Side-chain edits in a nanobody directed at TusB

The site on sulfurtransferase complex subunit TusB, from an unclassified Oleiphilus, posed a problem of mixed chemistry. Its strands, helices and loops placed nonpolar side chains among charged and polar groups, so a binder had to cover the former without stranding the latter away from water.

Target sequence: MSTLHSINLPPSSKSDWETLINGLNDTDDVILIEDACYATTDLSLVNRILERIPHIYTLESDTLSRGLEPPLNKQVILCNYEMFVQLSCEHTKVISWTR

Starting nanobody (VHH) sequence: EVQLQASGGGLVQAGGSLRLSCAASGRTRPFGSMAWFRQAPGKEREFVTAINWSEGITSYTDSVKGRFTISRDNAKNTVYLEMNSLKPEDTAVYYCATELTYRPTPSVRDDDYLYWGQGTQVTVSS

Modelled complex:
């Protein structure tokens, strides 16, 4: 069983981010959408996630529209919508972290 | 984590053909692009060709254009390199590599590729 974690909450939603990270299994994936894309600039947060799973996905449209540069860390993956759909299909369930 | 297995290399006479395969496995999908690079003895590794998974957009280095064809099978997570009209200059170890990040056009820079296969030897005799 594996989970795709989709999160749209900014890094300032610390309680939600802590809960997400602490619940990650090593077969899970994380995709950042909307304001969660700002997490790609928080090296400490990125590293904490990458200690648990090998990659973090960030949605291209949401990343670029916020003026964020493509990530330098190759483990932080710029992802288009087609890849997002396919990633969702590769997991048993999807959990949305939203308000 | 992605494991890449390159195969299909061998010894062939000039003018001959070979078909290389690169199968991707591991927990992480989807992929952005898959590329072939090659390295001849004493030379720098060089870009040969790449294909992106989403659109099937391809790119070729000039010296192989018209002779080599890259293709993909998304269901098998495999790319193929059909090499025709082989020349002694094509002799090299051929490496497949994958870039997970999305680009509209596949990167030609080896620094952009995160996972690499072990390579397969192609030798073209005169």
């Amino acid at each position: 069983m594996s989970t795709l974690h989709s999160i749209n909450l900014p890094p300032s939603s610390k309680s939600d981010w802590e809960t997400l990270i602490n619940g990650l299994n090593d077969t899970d994936d994380v995709i950042l959408i909307e304001d969660a894309c700002y997490a790609t600039t928080d090296l400490s947060l990125v590293n904490r996630i990458l200690e648990r799973i090998p990659h973090i996905y960030t949605l291209e449209s949401d990343t670029l529209s916020r003026g964020l540069e493509p990530p330098l860390n190759k483990q932080v993956i710029l992802c288009n919508y087609e890849m997002f759909v396919q990633l969702s299909c590769e997991h048993t369930k999807v959990i949305s972290w939203t308000r | 984590e992605v494991q890449l297995q390159a195969s299909g290399g061998g010894l062939v006479q000039a003018g001959g053909s070979l078909r290389l395969s690169c199968a991707a496995s591991g927990r992480t999908r989807p992929f952005g692009s898959m590329a072939w690079f090659r390295q001849a003895p004493g030379k720098e590794r060089e870009f040969v060709t790449a294909i992106n998974w989403s659109e099937g957009i391809t790119s070729y280095t000039d010296s192989v254009k018209g002779r080599f064809t890259i293709s993909r099978d998304n269901a098998k997570n495999t790319v193929y390199l059909e090499m025709n009209s082989l020349k002694p200059e094509d002799t090299a170890v051929y490496y497949c590599a994958t870039e997970l990040t999305y680009r509209p056009t596949p990167s030609v820079r080896d620094d952009d590729y995160l996972y690499w296969g072990q390579g397969t030897q192609v030798t073209v005799s005169s």

All structures, and every gain, loss or lack of change in binding, were computed estimates rather than measurements. Each design carried one edit to the template, meaning the best binder up to that point. Residues were numbered sequentially along each chain, not by an antibody scheme.

Design 1. Predicted binding after p.Leu100Arg, in CDR3, was reduced. The leucine had rested against target His55 and Ile77, whereas the arginine could not be placed with confidence. A long, charged side chain probably suited this partly nonpolar patch poorly, and the starting nanobody remained the template.

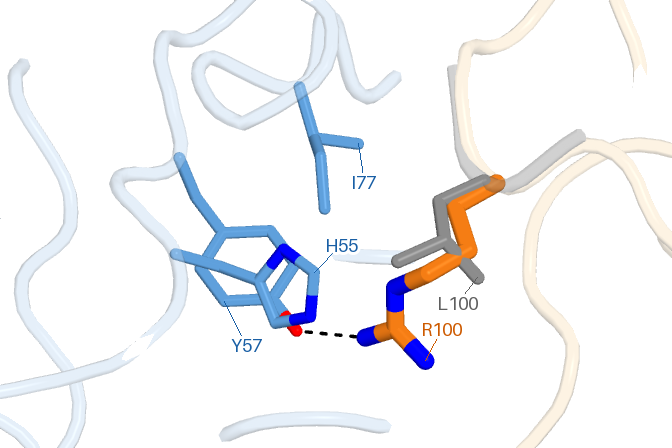
The p.Leu100Arg edit, with the old side chain in gray, the new one in orange, and target His55, Tyr57 and Ile77 in blue. Here and below, any dashes link polar atoms that lie close in one sampled model; the description keeps to bonds found in a majority of the models.

Design 2. Here p.Arg27Ile, in CDR1, lowered predicted binding and was discarded. The arginine had formed a salt bridge with target Asp29, hydrogen-bonded to the target backbone at Asp26, Thr27 and Asp28, and lain against target Thr27 and Pro54. Isoleucine, whose side chain cannot make such polar bonds, found no stable partner. Binder Pro30 also lost its helix contacts, while binder Phe31 met target Tyr57, Met83 and Gln86.

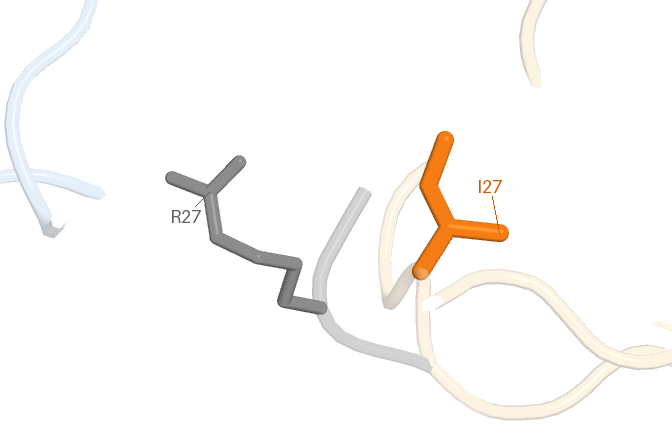
The p.Arg27Ile edit, with the old binder superimposed on the new pose.

Design 3. The CDR1 edit p.Thr28Ile, when placed in the template, left modelled binding about where it was. Threonine had made no lasting contact, and isoleucine only grazed target Glu90. Shifts elsewhere may have cancelled out: for example, binder Phe31 and Arg29 replaced binder Pro30 on target Met83 and Leu87, respectively. The edit was not kept.

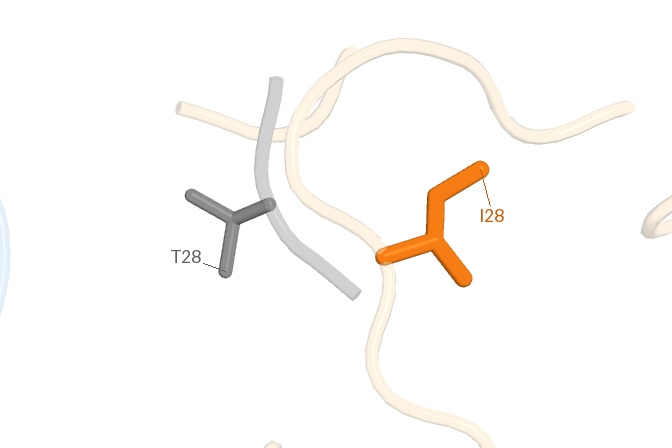
The p.Thr28Ile edit, with the old binder overlaid on the new pose.

Design 4. The p.Thr101Ser variant, edited in CDR3, was predicted to bind more strongly than the template and replaced it. Both residues hydrogen-bonded to the backbone of target Leu78, but serine lay against that leucine, whereas threonine had leaned on target Ile77. Removing the methyl group while keeping the hydroxyl may have eased the fit along the strand. Binder Arg27 no longer rested on target Thr27.

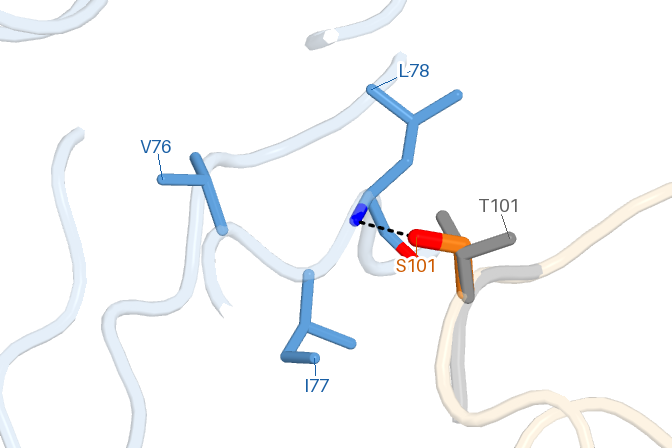
The p.Thr101Ser edit beside target Val76, Ile77 and Leu78.

Design 5. Computed binding after p.Leu100Arg, now in the template carrying Ser101, was greatly reduced. Leucine's contacts with target His55 and Ile77 again gave way to an arginine of uncertain position. The neighbouring serine evidently did not make this edit tolerable, and the template stood.

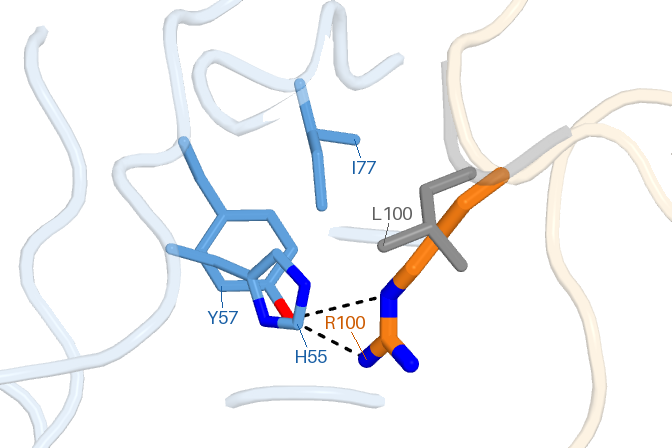
The p.Leu100Arg edit beside target His55, Tyr57 and Ile77.

Design 6. Here p.Tyr102Met, in CDR3, lowered modelled binding and was dropped. The tyrosine had spanned target Glu60, Asn80 and Met83. Methionine kept the main-chain hydrogen bond to target Leu78 and touched target Cys79 and Met83, but missed the two polar residues. Binder Pro30 also left its helix contacts as binder residues 27 to 29 gained others. A flexible, nonpolar chain seemed a poor substitute for the broad ring.

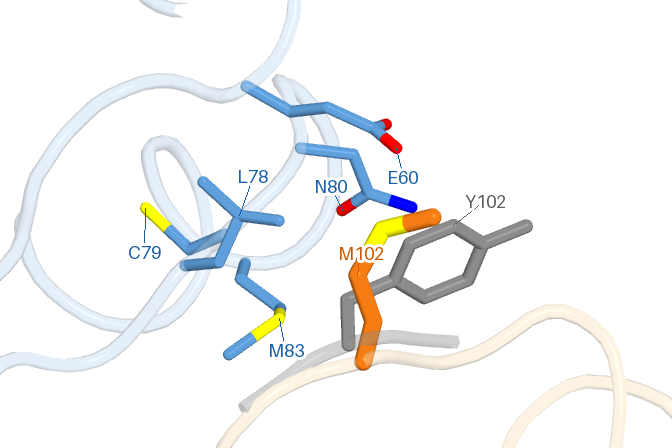
The p.Tyr102Met edit among target Glu60, Leu78, Cys79, Asn80 and Met83.

Design 7. Placing p.Arg29Tyr in CDR1 of the template left predicted binding essentially unchanged, and the edit was not adopted. A salt bridge to target Asp29 was exchanged for glancing contacts with target Tyr57 and Gln86, while binder Arg27 settled back against target Thr27. The bridge was apparently dispensable in this template, or its loss was offset.

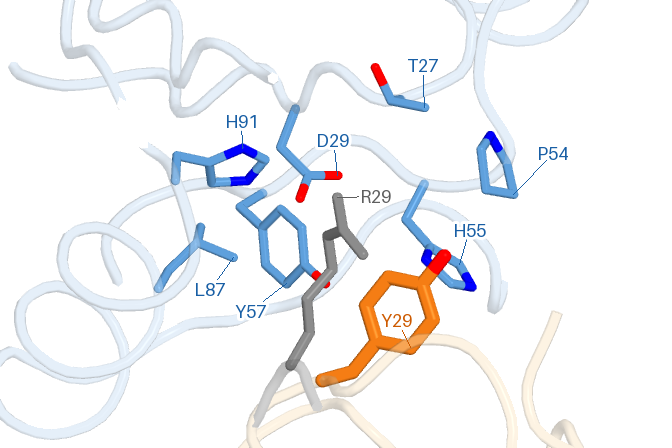
The p.Arg29Tyr edit, with target residues including Thr27, Asp29, Tyr57 and Leu87.

Design 8. The p.Asn52Ser variant, edited in CDR2, was computed to bind more strongly and became the template. Neither side chain held a contact with the target, so direct interactions did not explain the gain. Elsewhere, binder Glu1 reached target Pro54, the backbone of binder Tyr113 hydrogen-bonded to target Lys74, and binder Ser54 lost its bond to target Asn80. The smaller residue may have acted through loop shape.

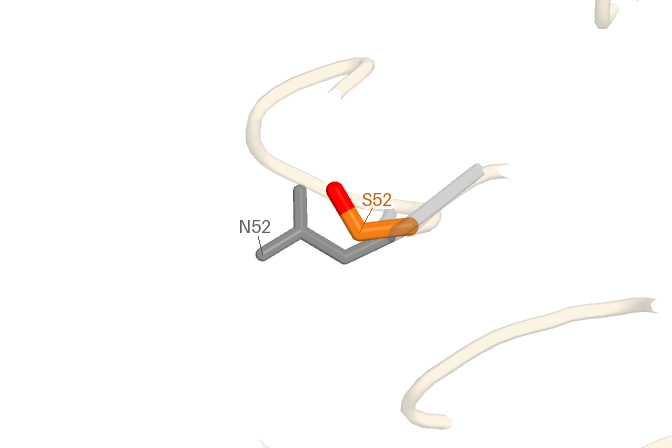
The p.Asn52Ser edit, with no target residue near enough to be drawn.

Design 9. Predicted binding after p.Tyr115Asp, in CDR3, was reduced, and the template was retained. Tyrosine had both rested on target His55 and hydrogen-bonded to it; aspartate, probably too short, did neither. CDR1 contacts also shifted: binder Arg27 lost two bonds to the target backbone, while binder Arg29 and Phe31 engaged target Tyr57.

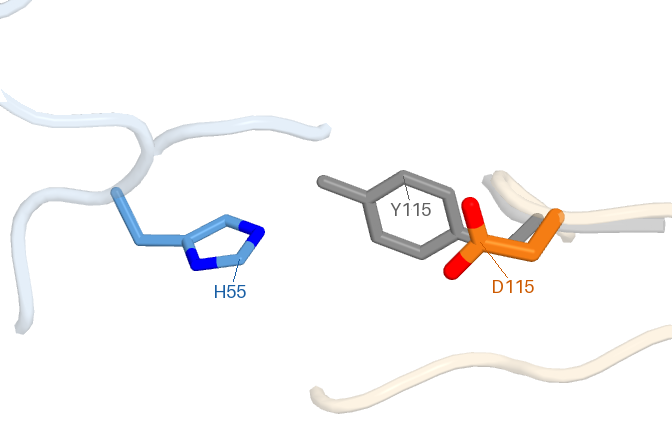
The p.Tyr115Asp edit beside target His55.

Design 10. Here p.Tyr102Arg lowered computed binding and was set aside. Arginine formed a salt bridge with target Glu60 and preserved the contact with target Asn80 and the main-chain bond to target Leu78. However, tyrosine's contact with target Met83 disappeared, and binder Glu1 and Arg27 each lost an interaction. The new charge pair apparently did not repay the loss of the ring.

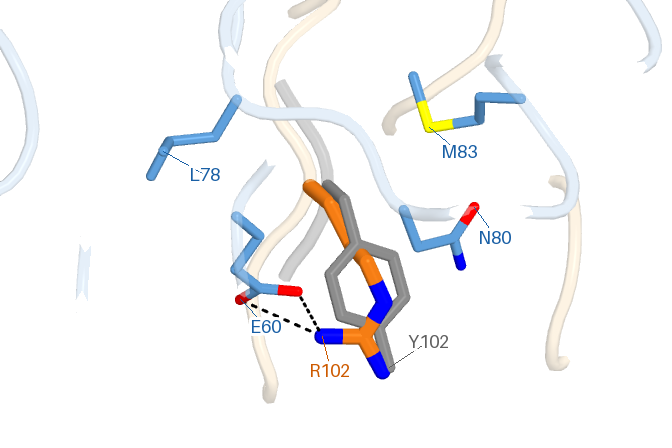
The p.Tyr102Arg edit among target Glu60, Leu78, Asn80 and Met83.

Design 11. The edit p.Leu100Tyr, when placed in the template, shifted predicted binding sharply downward and was rejected. Tyrosine lay against target His55 and Ile77 just as leucine had, so the contacts did not account for the loss. The larger, rigid ring may have fitted the space badly.

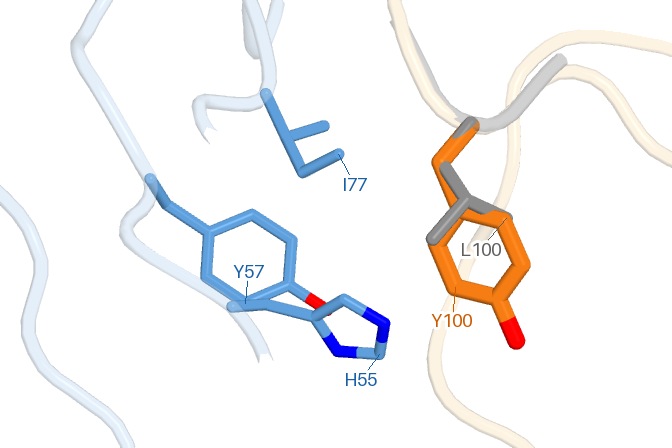
The p.Leu100Tyr edit beside target His55, Tyr57 and Ile77.

Design 12. The p.Leu100Ile variant was modelled as binding far less strongly than the template, which stayed in place. Isoleucine still touched target Ile77 but no longer target His55, and binder Tyr113 lost its backbone bond to target Lys74. Because leucine and isoleucine are isomers that branch at different carbons, the result suggested that shape mattered here beyond hydrophobicity.

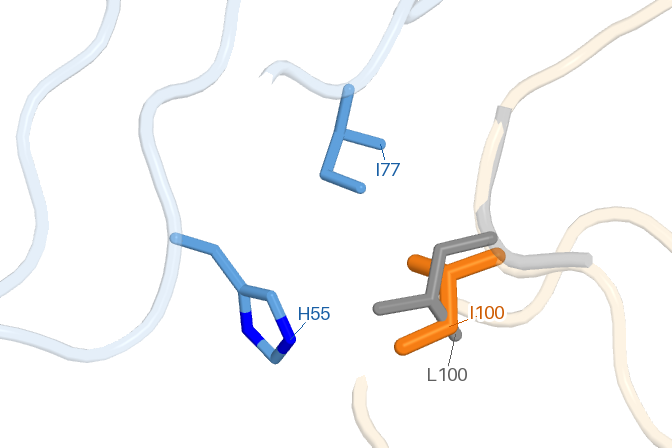
The p.Leu100Ile edit beside target His55 and Ile77.

Design 13. Expected binding after p.Gly32Leu, in CDR1, was greatly reduced, and the edit was discarded. Glycine had just brushed target Met83. Leucine made no stable contact, and binder Pro30 lost its hold on the same methionine. The loop may have needed the small size or backbone freedom of glycine.

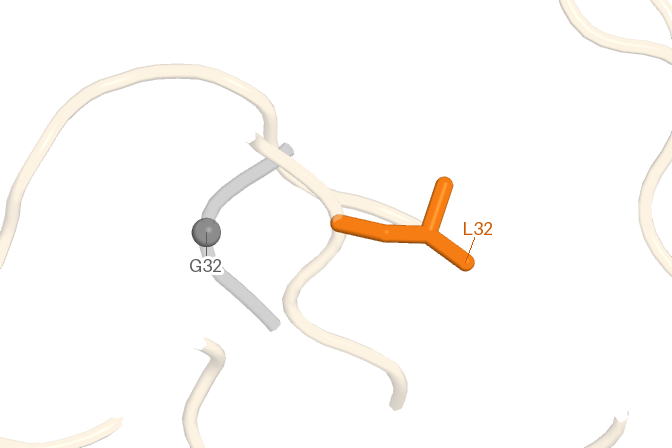
The p.Gly32Leu edit, with the old binder superimposed on the new pose.

Design 14. Here p.Leu114Asp, in CDR3, raised predicted binding and entered the template. Leucine had merely lain against target Lys74, whereas aspartate formed a salt bridge with it, a plausible source of the gain. Binder Arg29 also picked up target Leu87 and the backbone of target Thr27, and binder Ser54 regained its bond to target Asn80. Binder Glu1 left target Pro54, and binder Arg27 lost two bonds to the target backbone.

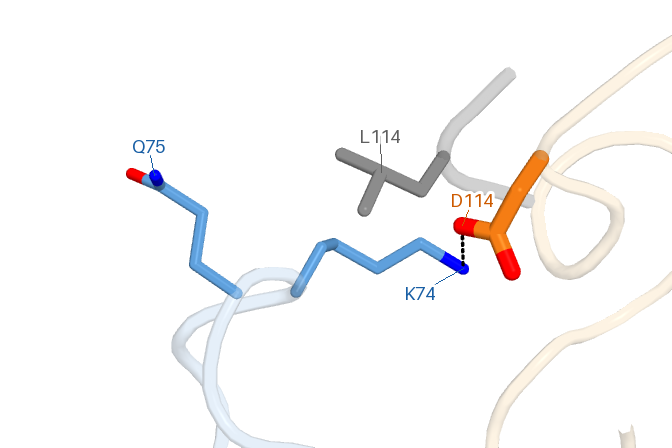
The p.Leu114Asp edit beside target Lys74 and Gln75.

Design 15. Introducing p.Leu100Met into this template shifted modelled binding unfavorably, so leucine was retained. Methionine kept the contact with target Ile77 but not the one with target His55. Although nonpolar and similar in volume, its unbranched chain seemed less able to cover both residues.

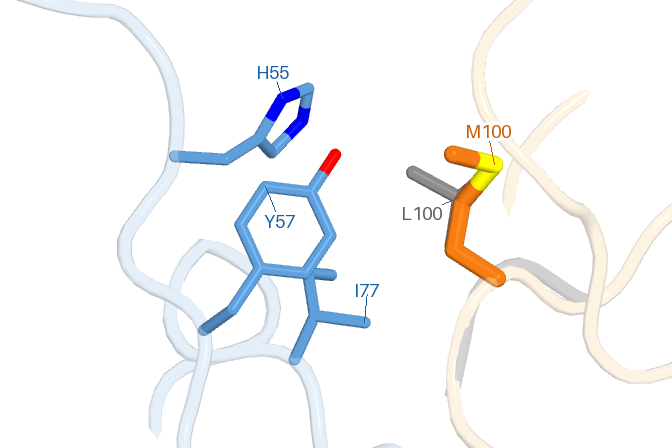
The p.Leu100Met edit beside target His55, Tyr57 and Ile77.

Design 16. The p.Tyr102Arg variant, now carrying Asp114, was predicted to bind less strongly than the template and was not kept. Arginine again paired with target Glu60 and held all of tyrosine's partners except target Cys79. CDR1 contacts rearranged, with binder Arg27 replacing binder Arg29 in the bridge to target Asp29. Since target Met83 stayed in contact this time, losing it could not be the whole explanation for arginine's shortfall.

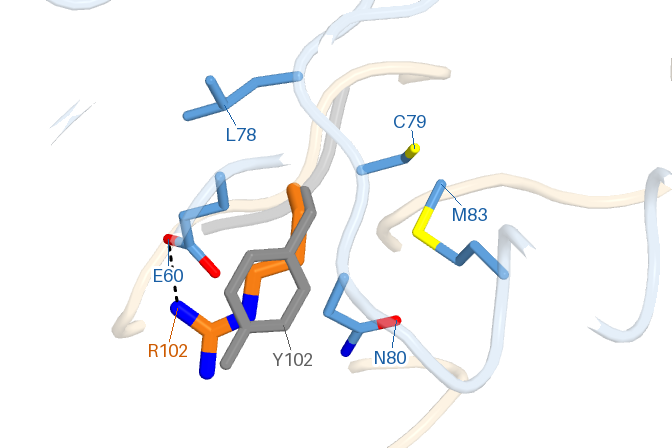
The p.Tyr102Arg edit among target Glu60, Leu78, Cys79, Asn80 and Met83.

Design 17. Computed binding after p.Asp111Gln, in CDR3, was about the same, and the template did not change. The aspartate had by then only skimmed target Lys74, and glutamine had no consistent partner. Removing this peripheral charge appeared to cost little.

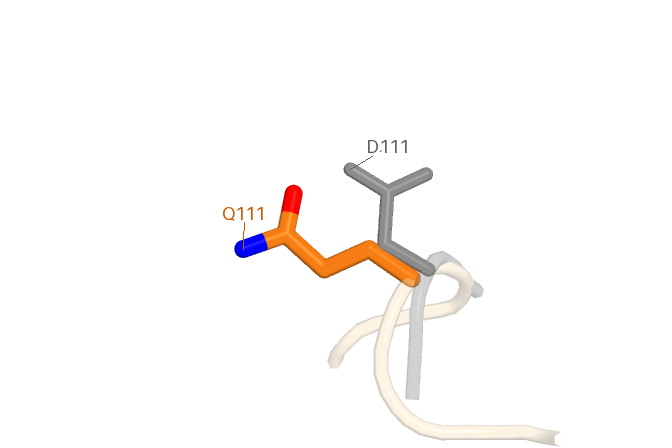
The p.Asp111Gln edit, with no target residue near enough to be shown.

Design 18. Here p.Tyr102Thr lowered predicted binding severely and was rejected. Tyrosine had covered target Glu60, Cys79, Asn80 and Met83 while its backbone bonded to target Leu78. No reliable placement emerged for threonine, whose short, branched side chain presumably could not span that surface.

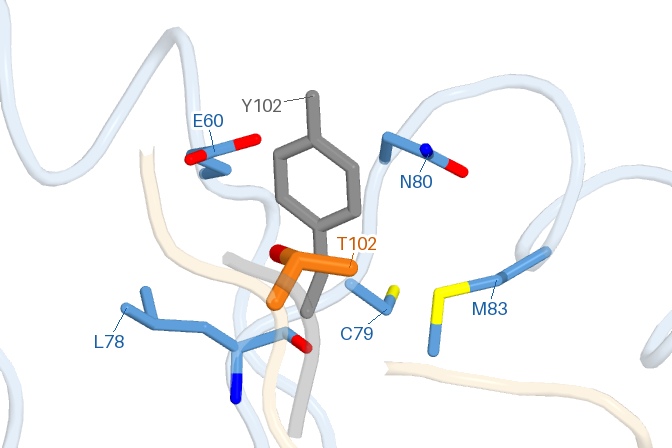
The p.Tyr102Thr edit among target Glu60, Leu78, Cys79, Asn80 and Met83.

Design 19. The edit p.Thr28Arg, when placed in the template, left expected binding about level and was not carried forward. Threonine had made only faint contact with target Glu90, whereas arginine lay against it and formed a salt bridge. The cost of desolvating the charges and ordering a long side chain may have cancelled the attraction.

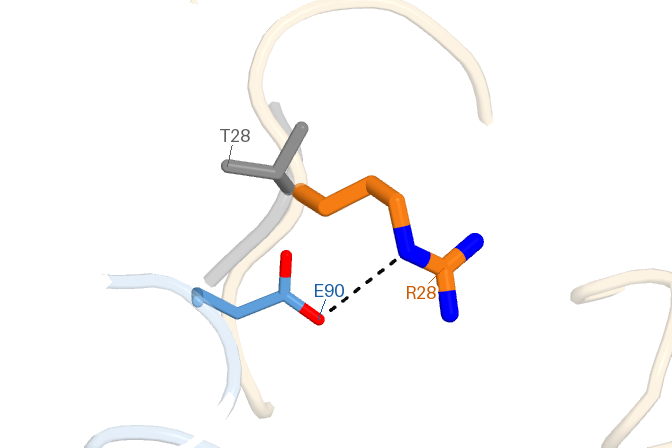
The p.Thr28Arg edit beside target Glu90.

The best binder overall was design 14, which combined p.Asn52Ser, p.Thr101Ser and p.Leu114Asp. It was predicted to bind far better than the starting nanobody, and its interface was modelled with confidence.

Final sequence: EVQLQASGGGLVQAGGSLRLSCAASGRTRPFGSMAWFRQAPGKEREFVTAISWSEGITSYTDSVKGRFTISRDNAKNTVYLEMNSLKPEDTAVYYCATELSYRPTPSVRDDDYDYWGQGTQVTVSS

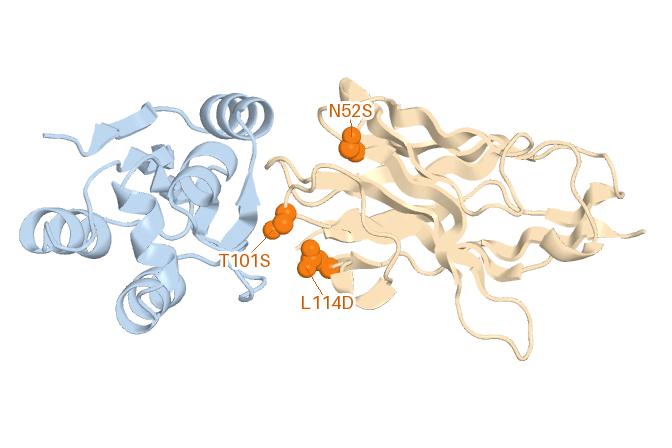
The final complex, with the target in pale blue, the binder in pale orange, and side chains that differ from the start as orange spheres.

The predictions favored a binder whose CDR3 fitted closely along the target strand containing Ile77 and Leu78. Binder position 100 was best served by leucine, which touched target His55 and Ile77, and position 101 by a small hydroxyl side chain bonded to the backbone of target Leu78. Binder position 102 favored tyrosine, spanning target Glu60, Cys79, Asn80 and Met83, and position 114 an aspartate opposite target Lys74.

Around this core, binder Arg27 finally bonded to target Tyr57, binder Arg29 paired with target Asp29, binder Pro30 covered target Met83, Gln86 and Leu87, and binder Ser54 bonded to target Asn80. Glycine at binder position 32 and serine at 52 were favored, probably for indirect reasons. Tyrosine was preferred to aspartate at binder position 115, although it was not among the final contacts.

The predictions argued against arginine, tyrosine, isoleucine or methionine at binder position 100, against methionine, arginine or threonine at 102, and against isoleucine at 27 or leucine at 32. The edits tried at binder positions 28, 29 and 111 made little difference. An added salt bridge was not enough in itself: pairing with target Lys74 accompanied a predicted gain, whereas pairing with target Glu60 or Glu90 did not.